Interviewer: The target is a bacterial periplasmic or secreted lipoprotein: MERLRSANGKEVLRKLKKAGFEIVRIKGSAHYLRHPQTKRFTSVHIHGNKDIPVSLLHKIIVHQAGLKIKDFNEL

The starting antibody Fv, numbered sequentially along each chain, is: VH: EVQLVESGGGLVQPGGSLRLSCAASGYSLRGRANHWVRQAPGKGLEWVGMIYPLMDFTRFNPNFKDRFTISADTSKNTAYLQMNSLRAEDTAVYYCATSHRKIGPLYYWGQGTLVTVSS VL: DIQMTQSPSSLSASVGDRVTITCKSSQSLSDGFTPLDDLAWYQQKPGKAPKLLIYWASKLQSGVPSRFSGSGSGTDFTLTISSLQPEDFATYYCQQDFTFPFTFGQGTKVEIK

Predicted starting complex, target first:
């Protein structure tokens, strides 16, 4: 079973955009994204270059965005 | 350019099954939502369902979920609509459609394929 | 499910007329978080696939004549043709893409008077 590769908020944002998500709101460090075709919704906080904790990354990518781990890692 | 071509329509008896194909060109089917929409003769449009393969995402109109299945073969750039337990009221033109990458509504449509369910 | 109700079901009009078609959703097409209503308008001529005219309630699709416009928000939406042309005689559908299942209005047929 493939595991999520570590990523900071900027990297996650870039990968979500490549997967088809669009930013719909920015408030402070929070960047909110919606996929215009699947209507999925997620958010990412940008705090410098620190990696996002693995449990939070899993929530953002798998539970909220609905991306497969392999596909996220390859983006 | 983007093109969608439906095939597989025809005459089928009630209770029968039919698989429709939607061959896509000009884009990768994996990275876009691929929809089926039907229109009974002289009637309006009815959304059947969609698949977005990159996210393993499928949604159906509840009226069809138990009888219809949507799938895709990304290596062939083709989406499918499997229709089972067909009824006379399923007689319609079936369209496949997709959107631009950045919006949800359906910009690109195929020509449609006619399914007739009759004894 | 969100029901989409169009009015009128049909109308007769002359070239040059201003035509207004309304579409009402059974629930709001906005969650207050995204800035746009997920409401589209399509035109369909006999024997042809539908053509997208308007998305996000009011955004004109590229290549669509400026005589078409969309307005409204929440539950009440309007398609307007400011000066009807011969090629505009067709059936028009609204569609919500806010929540699954996506649903269309029943259609409005615009005919020559």
């Amino acid at each position: 079973m493939e595991r999520l590769r570590s990523a900071n908020g900027k990297e996650v944002l870039r990968k979500l955009k490549k997967a088809g998500f669009e930013i719909v709101r920015i408030k402070g460090s929070a960047h909110y994204l919606r996929h215009p075709q699947t209507k999925r919704f997620t958010s990412v906080h940008i705090h410098g270059n620190k990696d996002i904790p693995v449990s939070l990354l899993h929530k953002i990518i798998v539970h909220q965005a609905g991306l497969k781990i392999k596909d996220f890692n390859e983006l | 350019e983007v093109q969608l071509v439906e095939s597989g329509g025809g005459l089928v008896q009630p209770g029968g099954s039919l698989r429709l194909s939607c061959a896509a060109s000009g884009y990768s089917l994996r990275g876009r939502a691929n929809h089926w929409v039907r229109q009974a003769p002289g009637k309006g449009l009815e959304w059947v369902g969609m698949i977005y393969p990159l996210m393993d995402f499928t949604r159906f109109n509840p009226n069809f979920k138990d009888r219809f299945t949507i799938s895709a073969d990304t290596s062939k750039n083709t989406a499918y609509l499997q229709m089972n337990s067909l009824r006379a009221e399923d007689t319609a033109v079936y369209y496949c459609a997709t959107s631009h990458r950045k919006i949800g509504p359906l910009y690109y449509w195929g020509q449609g394929t006619l399914v007739t369910v009759s004894s | 499910d969100i029901q989409m109700t169009q009015s009128p079901s049909s109308l007769s009009a002359s070239v040059g007329d201003r035509v207004t078609i309304t579409c009402k959703s059974s629930q709001s097409l906005s969650d207050g978080f995204t800035p746009l209503d997920d409401l589209a308008w399509y035109q369909q001529k006999p024997g042809k696939a539908p053509k997208l005219l308007i998305y996000w309630a009011s955004k004109l699709q590229s290549g669509v004549p400026s005589r078409f416009s969309g307005s409204g928000s929440g539950t009440d939406f309007t398609l307007t043709i400011s000066s009807l042309q011969p090629e505009d005689f067709a059936t028009y559908y609204c569609q919500q893409d806010f929540t699954f299942p996506f649903t269309f209005g029943q259609g409005t047929k615009v005919e020559i008077k």

Designer: All structures and outcomes here are computed predictions, untested by experiment.

Interviewer: Together, VH Tyr52→His, VH Ile103→Lys and VL Phe33→Lys would impair recognition of the target. True?

Designer: Not true; predicted recognition improves, and this becomes the parent sequence. VH His52 trades hydrogen bonds with target Ala19 and His35 for one with Gln37, which VH Lys103 also engages through a backbone hydrogen bond. VL Lys33 loses target Arg25 and Tyr32 but keeps Phe41. No single change can take the credit.

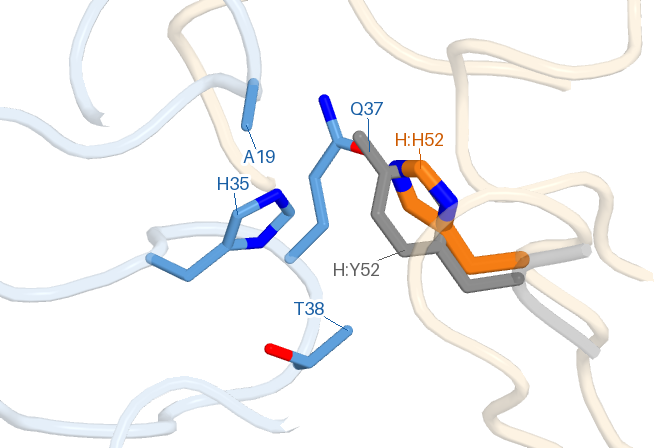
VH Tyr52→His beside target Ala19, His35, Gln37 and Thr38, with the old side chain gray, the new orange and target residues blue. Only one of the repeated predictions is pictured each time, with dashes for its possible hydrogen bonds; the description keeps to bonds found in a majority of the models.

Interviewer: With VH Arg30→Ile, VH Leu54→Arg and VL Asp38→Glu, does the binder hold on differently?

Designer: Yes, its modelled hold weakens. VH Ile30 cannot keep the salt bridge to target Asp71, and VH Arg54 abandons leucine's packing against Ala19, Leu67 and Asp71. VL Glu38 preserves salt bridges to target Arg34 and Lys39, so the VH changes seem likelier causes.

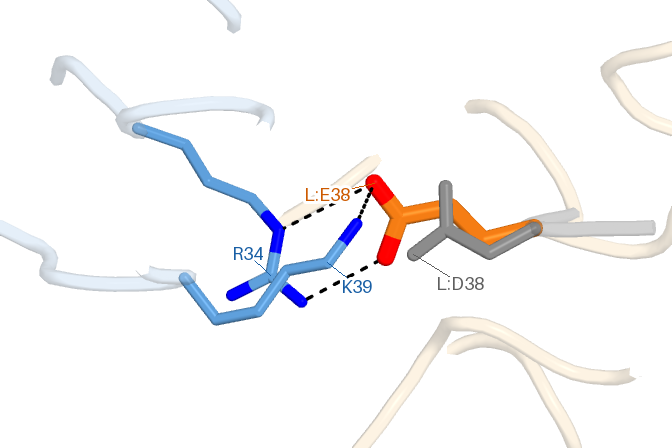
VL Asp38→Glu with target Arg34 and Lys39.

Interviewer: Does VH Ser99→Asn give better affinity than the parent sequence?

Designer: No, predicted affinity is about equal. This CDR-H3 residue goes from hydrogen bonding with target Gln37 to resting against it. Serine stays.

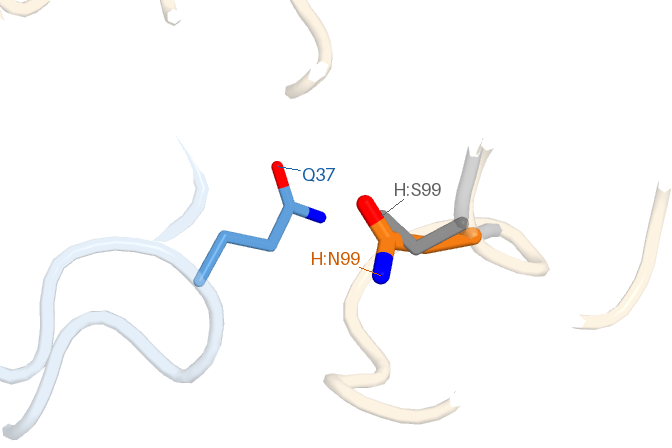
VH Ser99→Asn with target Gln37.

Interviewer: VH Leu54→Ser would impair recognition. True?

Designer: True, in the prediction. Leucine in CDR-H2 lies against target Ala19, Leu67 and Asp71, whereas serine only grazes Asp71. A small polar side chain probably leaves this partly hydrophobic patch uncovered.

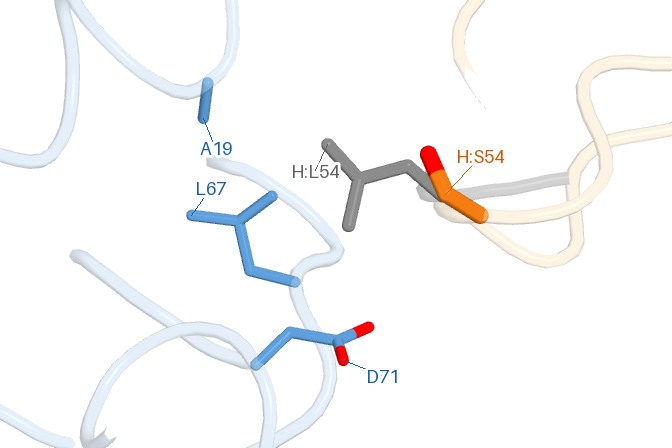
VH Leu54→Ser with target Ala19, Leu67 and Asp71.

Interviewer: Do VH Arg30→Tyr, VH Leu54→Ile and VL Trp56→Phe together alter the hold?

Designer: Yes, the computed hold is far weaker. VH Tyr30 reduces the salt bridge with target Asp71 to a hydrogen bond, and VL Phe56 loses a marginal contact with target Arg34. VH Ile54 gives up leucine's packing despite being hydrophobic, suggesting that shape matters too, though the effects cannot be separated.

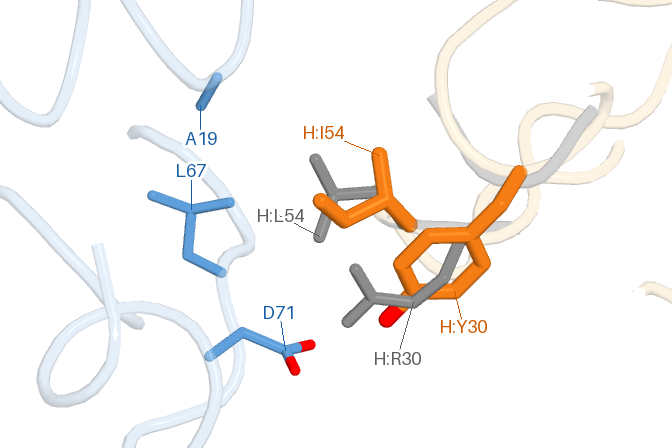
VH Leu54→Ile and VH Arg30→Tyr with target Ala19, Leu67 and Asp71.

Interviewer: Does VH Met55→Ile improve affinity?

Designer: No, expected affinity is poorer. Isoleucine keeps methionine's contacts with target His35, Thr38 and Leu67, but loses Phe21 and a backbone hydrogen bond to Arg40. The shorter, branched side chain may lack the necessary reach.

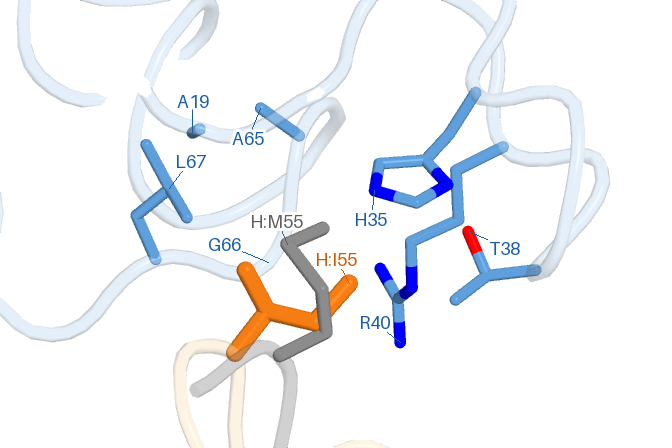
VH Met55→Ile amid target Ala19, His35, Thr38, Arg40 and Leu67.

Interviewer: VH Leu54→Phe would impair recognition. True?

Designer: Not true; modelled recognition improves, making this the parent sequence. Phenylalanine meets the same target residues, Ala19, Leu67 and Asp71, and its broad ring plausibly covers them better. The gain comes despite lost contacts elsewhere, including VH Arg30's salt bridge to target Asp71.

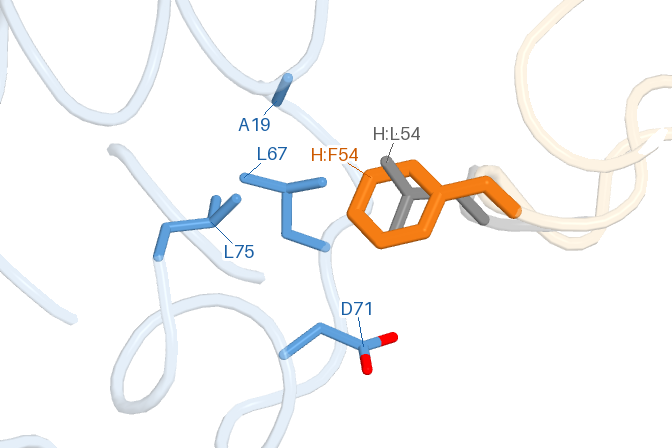
VH Leu54→Phe with target Ala19, Leu67, Asp71 and Leu75.

Interviewer: If we swap in VH Arg30→Tyr alone, is the hold any different?

Designer: Not really; the prediction is much as before. In this parent sequence, the CDR-H1 arginine only brushes target Asp71, as does tyrosine, so little seems at stake. Arginine stays.

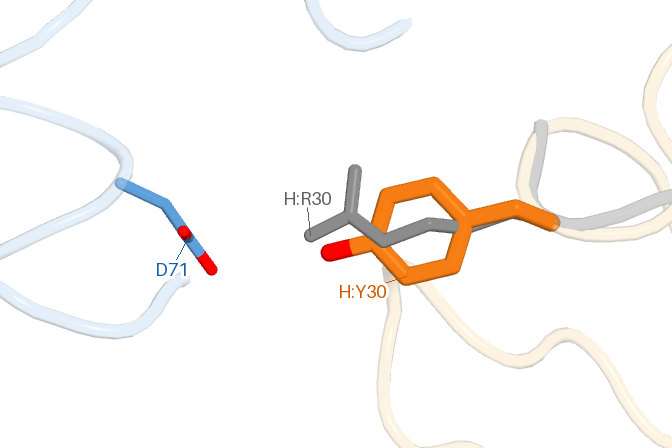
VH Arg30→Tyr with target Asp71.

Interviewer: Does VH Gly104→Val give better affinity?

Designer: No, computed affinity is poorer. Glycine skims target Pro36 and Gln37, while valine makes no lasting contact. VH Ser99 and VH Lys103 lose their hydrogen bonds to target Gln37, and salt bridges gained elsewhere do not compensate. Glycine may permit a CDR-H3 shape that valine disfavors.

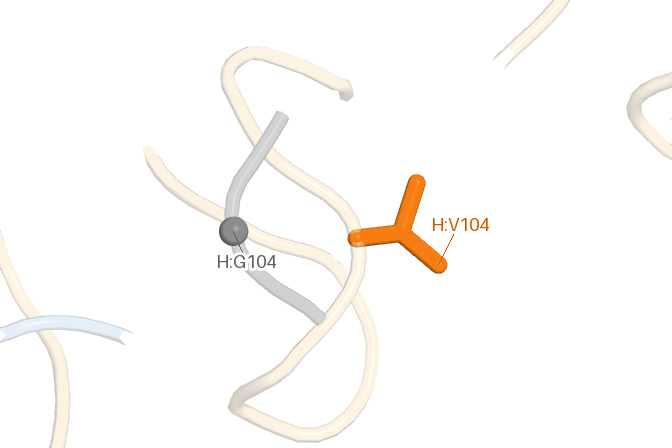
VH Gly104→Val, with the old binder laid onto the new pose and no target residue near enough to draw.

Interviewer: VL Asp38→Ser would impair recognition. True?

Designer: True, and the predicted loss is large. This CDR-L1 aspartate forms a salt bridge with target Arg34, whereas short, neutral serine has no stable contact. VH Lys103's backbone hydrogen bond to target Gln37 also disappears. The charge pair looks like an anchor.

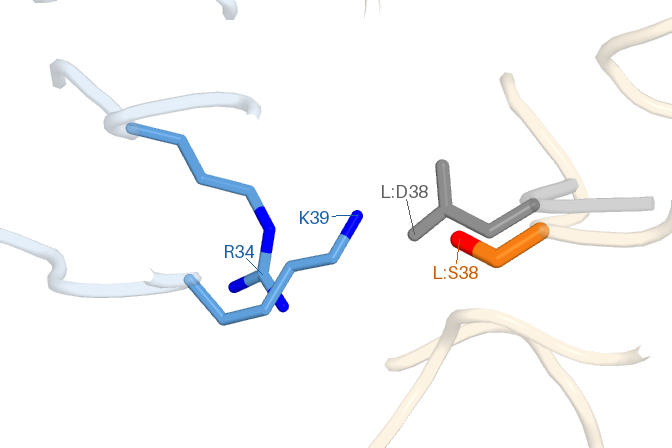
VL Asp38→Ser with target Arg34 and Lys39.

Interviewer: Does combining VH Phe54→Asn, VL Gly32→Ala and VL Phe100→Met affect the hold?

Designer: Yes, the modelled hold drops sharply. VH Asn54 loses the ring's packing and only skims target Lys68 and Asp71. VL Met100 keeps target Thr38 but loses Lys39, while VL Ala32, like glycine, hardly meets target Arg25. Removing the two rings is the likeliest cause, though neither is isolated.

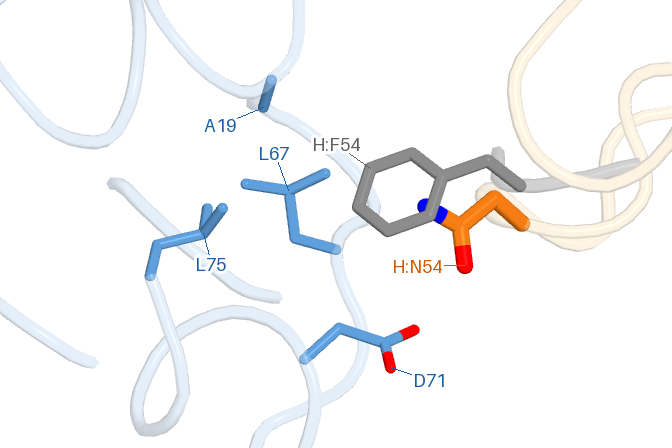
VH Phe54→Asn with target Ala19, Leu67, Asp71 and Leu75.

Interviewer: Does VH Arg101→Asn raise affinity?

Designer: No, predicted affinity falls. Its own backbone hydrogen bond to target Gln37 survives, but VH Lys103's is lost, and VH Lys102 leaves target Glu22. The effect seems indirect, perhaps through the shape of CDR-H3.

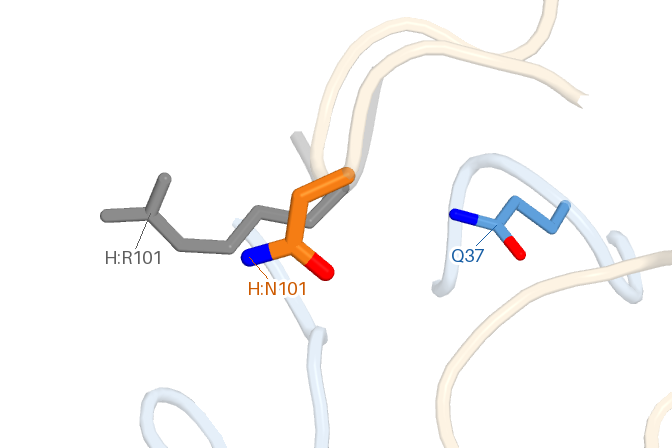
VH Arg101→Asn with target Gln37.

Interviewer: VL Asp38→Tyr would impair recognition. True?

Designer: True; computed recognition is far worse. Tyrosine packs against target Arg34 and hydrogen bonds to it, but the salt bridge goes, and VH Lys103 again lets go of target Gln37. Together with the serine variant, this suggests that contact cannot substitute for negative charge here.

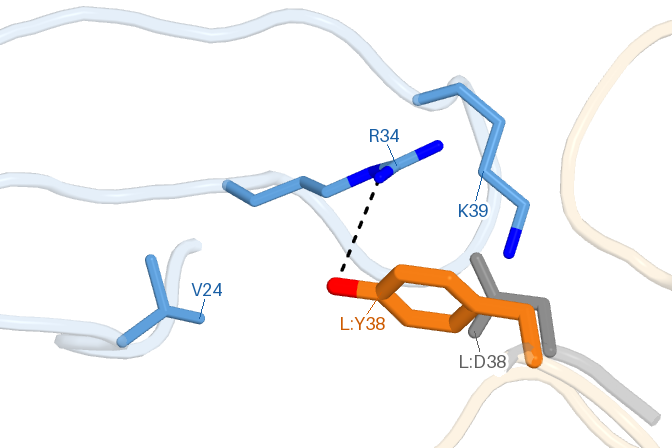
VL Asp38→Tyr with target Val24, Arg34 and Lys39.

Interviewer: With VH Met55→Phe, does the binder hold on differently?

Designer: Yes, it is expected to hold on better, and becomes the parent sequence. The ring keeps methionine's contacts with target Phe21, His35, Thr38 and Leu67 and adds Gly66. Neighboring VH Phe54 leaves target Ala19 but gains a backbone hydrogen bond to Lys68. Phenylalanine apparently supplies both bulk and the reach isoleucine lacks.

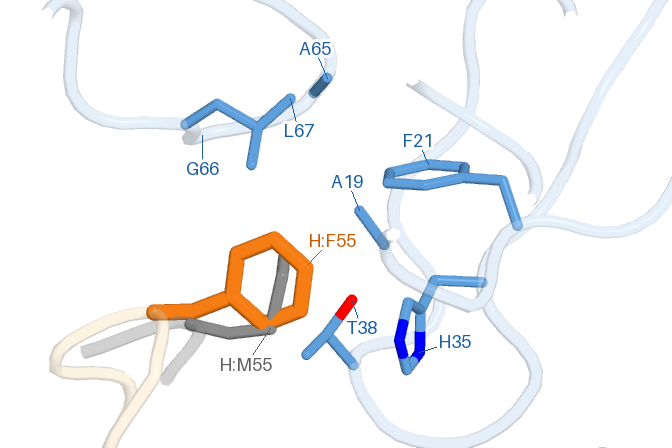
VH Met55→Phe amid target Phe21, His35, Thr38, Gly66 and Leu67.

Interviewer: Do VH Asp56→Phe, VL Thr34→Tyr and VL Phe100→Leu together give better affinity?

Designer: No, predicted affinity is far poorer. VH Phe56 replaces a salt bridge to target Lys68 with packing alone. VL Tyr34 trades target Val24 for Phe41 while keeping Arg34, and VL Leu100 loses target Thr38 and Lys39. Any of these could contribute.

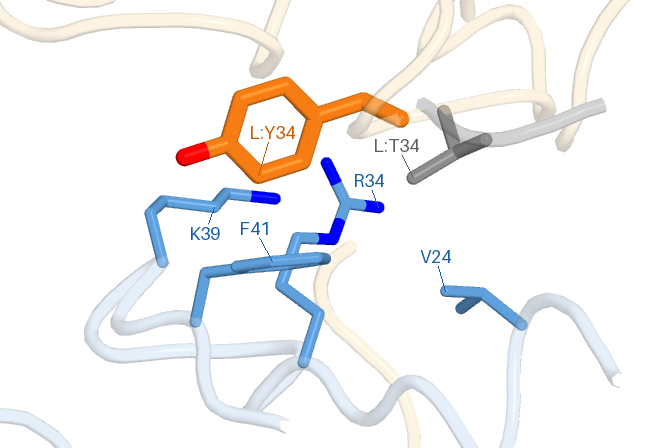
VL Thr34→Tyr with target Val24, Arg34, Lys39 and Phe41.

Interviewer: Which design is best overall?

Designer: The one carrying VH His52, Phe54, Phe55 and Lys103 with VL Lys33. It is predicted to bind far better than the starting design, through a confidently modelled interface: VH: EVQLVESGGGLVQPGGSLRLSCAASGYSLRGRANHWVRQAPGKGLEWVGMIHPFFDFTRFNPNFKDRFTISADTSKNTAYLQMNSLRAEDTAVYYCATSHRKKGPLYYWGQGTLVTVSS VL: DIQMTQSPSSLSASVGDRVTITCKSSQSLSDGKTPLDDLAWYQQKPGKAPKLLIYWASKLQSGVPSRFSGSGSGTDFTLTISSLQPEDFATYYCQQDFTFPFTFGQGTKVEIK

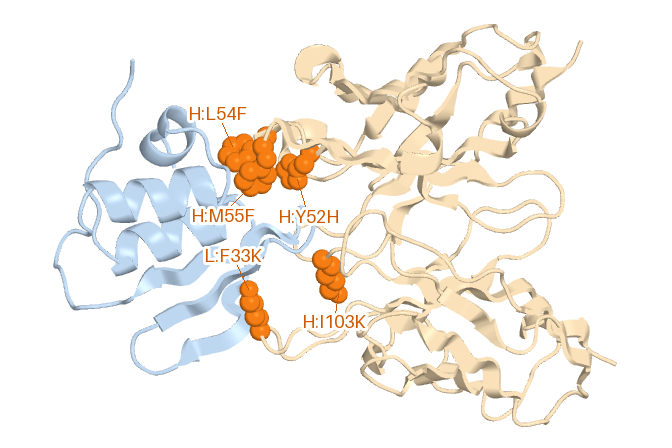
The final complex, with the target pale blue, the binder pale orange and side chains that differ from the start as orange spheres.

Interviewer: What does this target want from a binder?

Designer: The predictions favor aromatic rings at VH 54 and 55, covering the target patch around Phe21, His35, Thr38 and Leu67. They favor a negative charge at VL 38 facing target Arg34, and a CDR-H3 that keeps VH Arg101 and Gly104 and hydrogen bonds to target Gln37, largely through backbone contacts.

VH Asp56 against target Lys68 and VL Phe100 against target Thr38 and Lys39 also look worth keeping, though they change only in combinations. VH 30 tolerates tyrosine, and VH 99 asparagine. The predictions disfavor small or polar residues at VH 54, isoleucine at VH 55, valine at VH 104 and a neutral side chain at VL 38.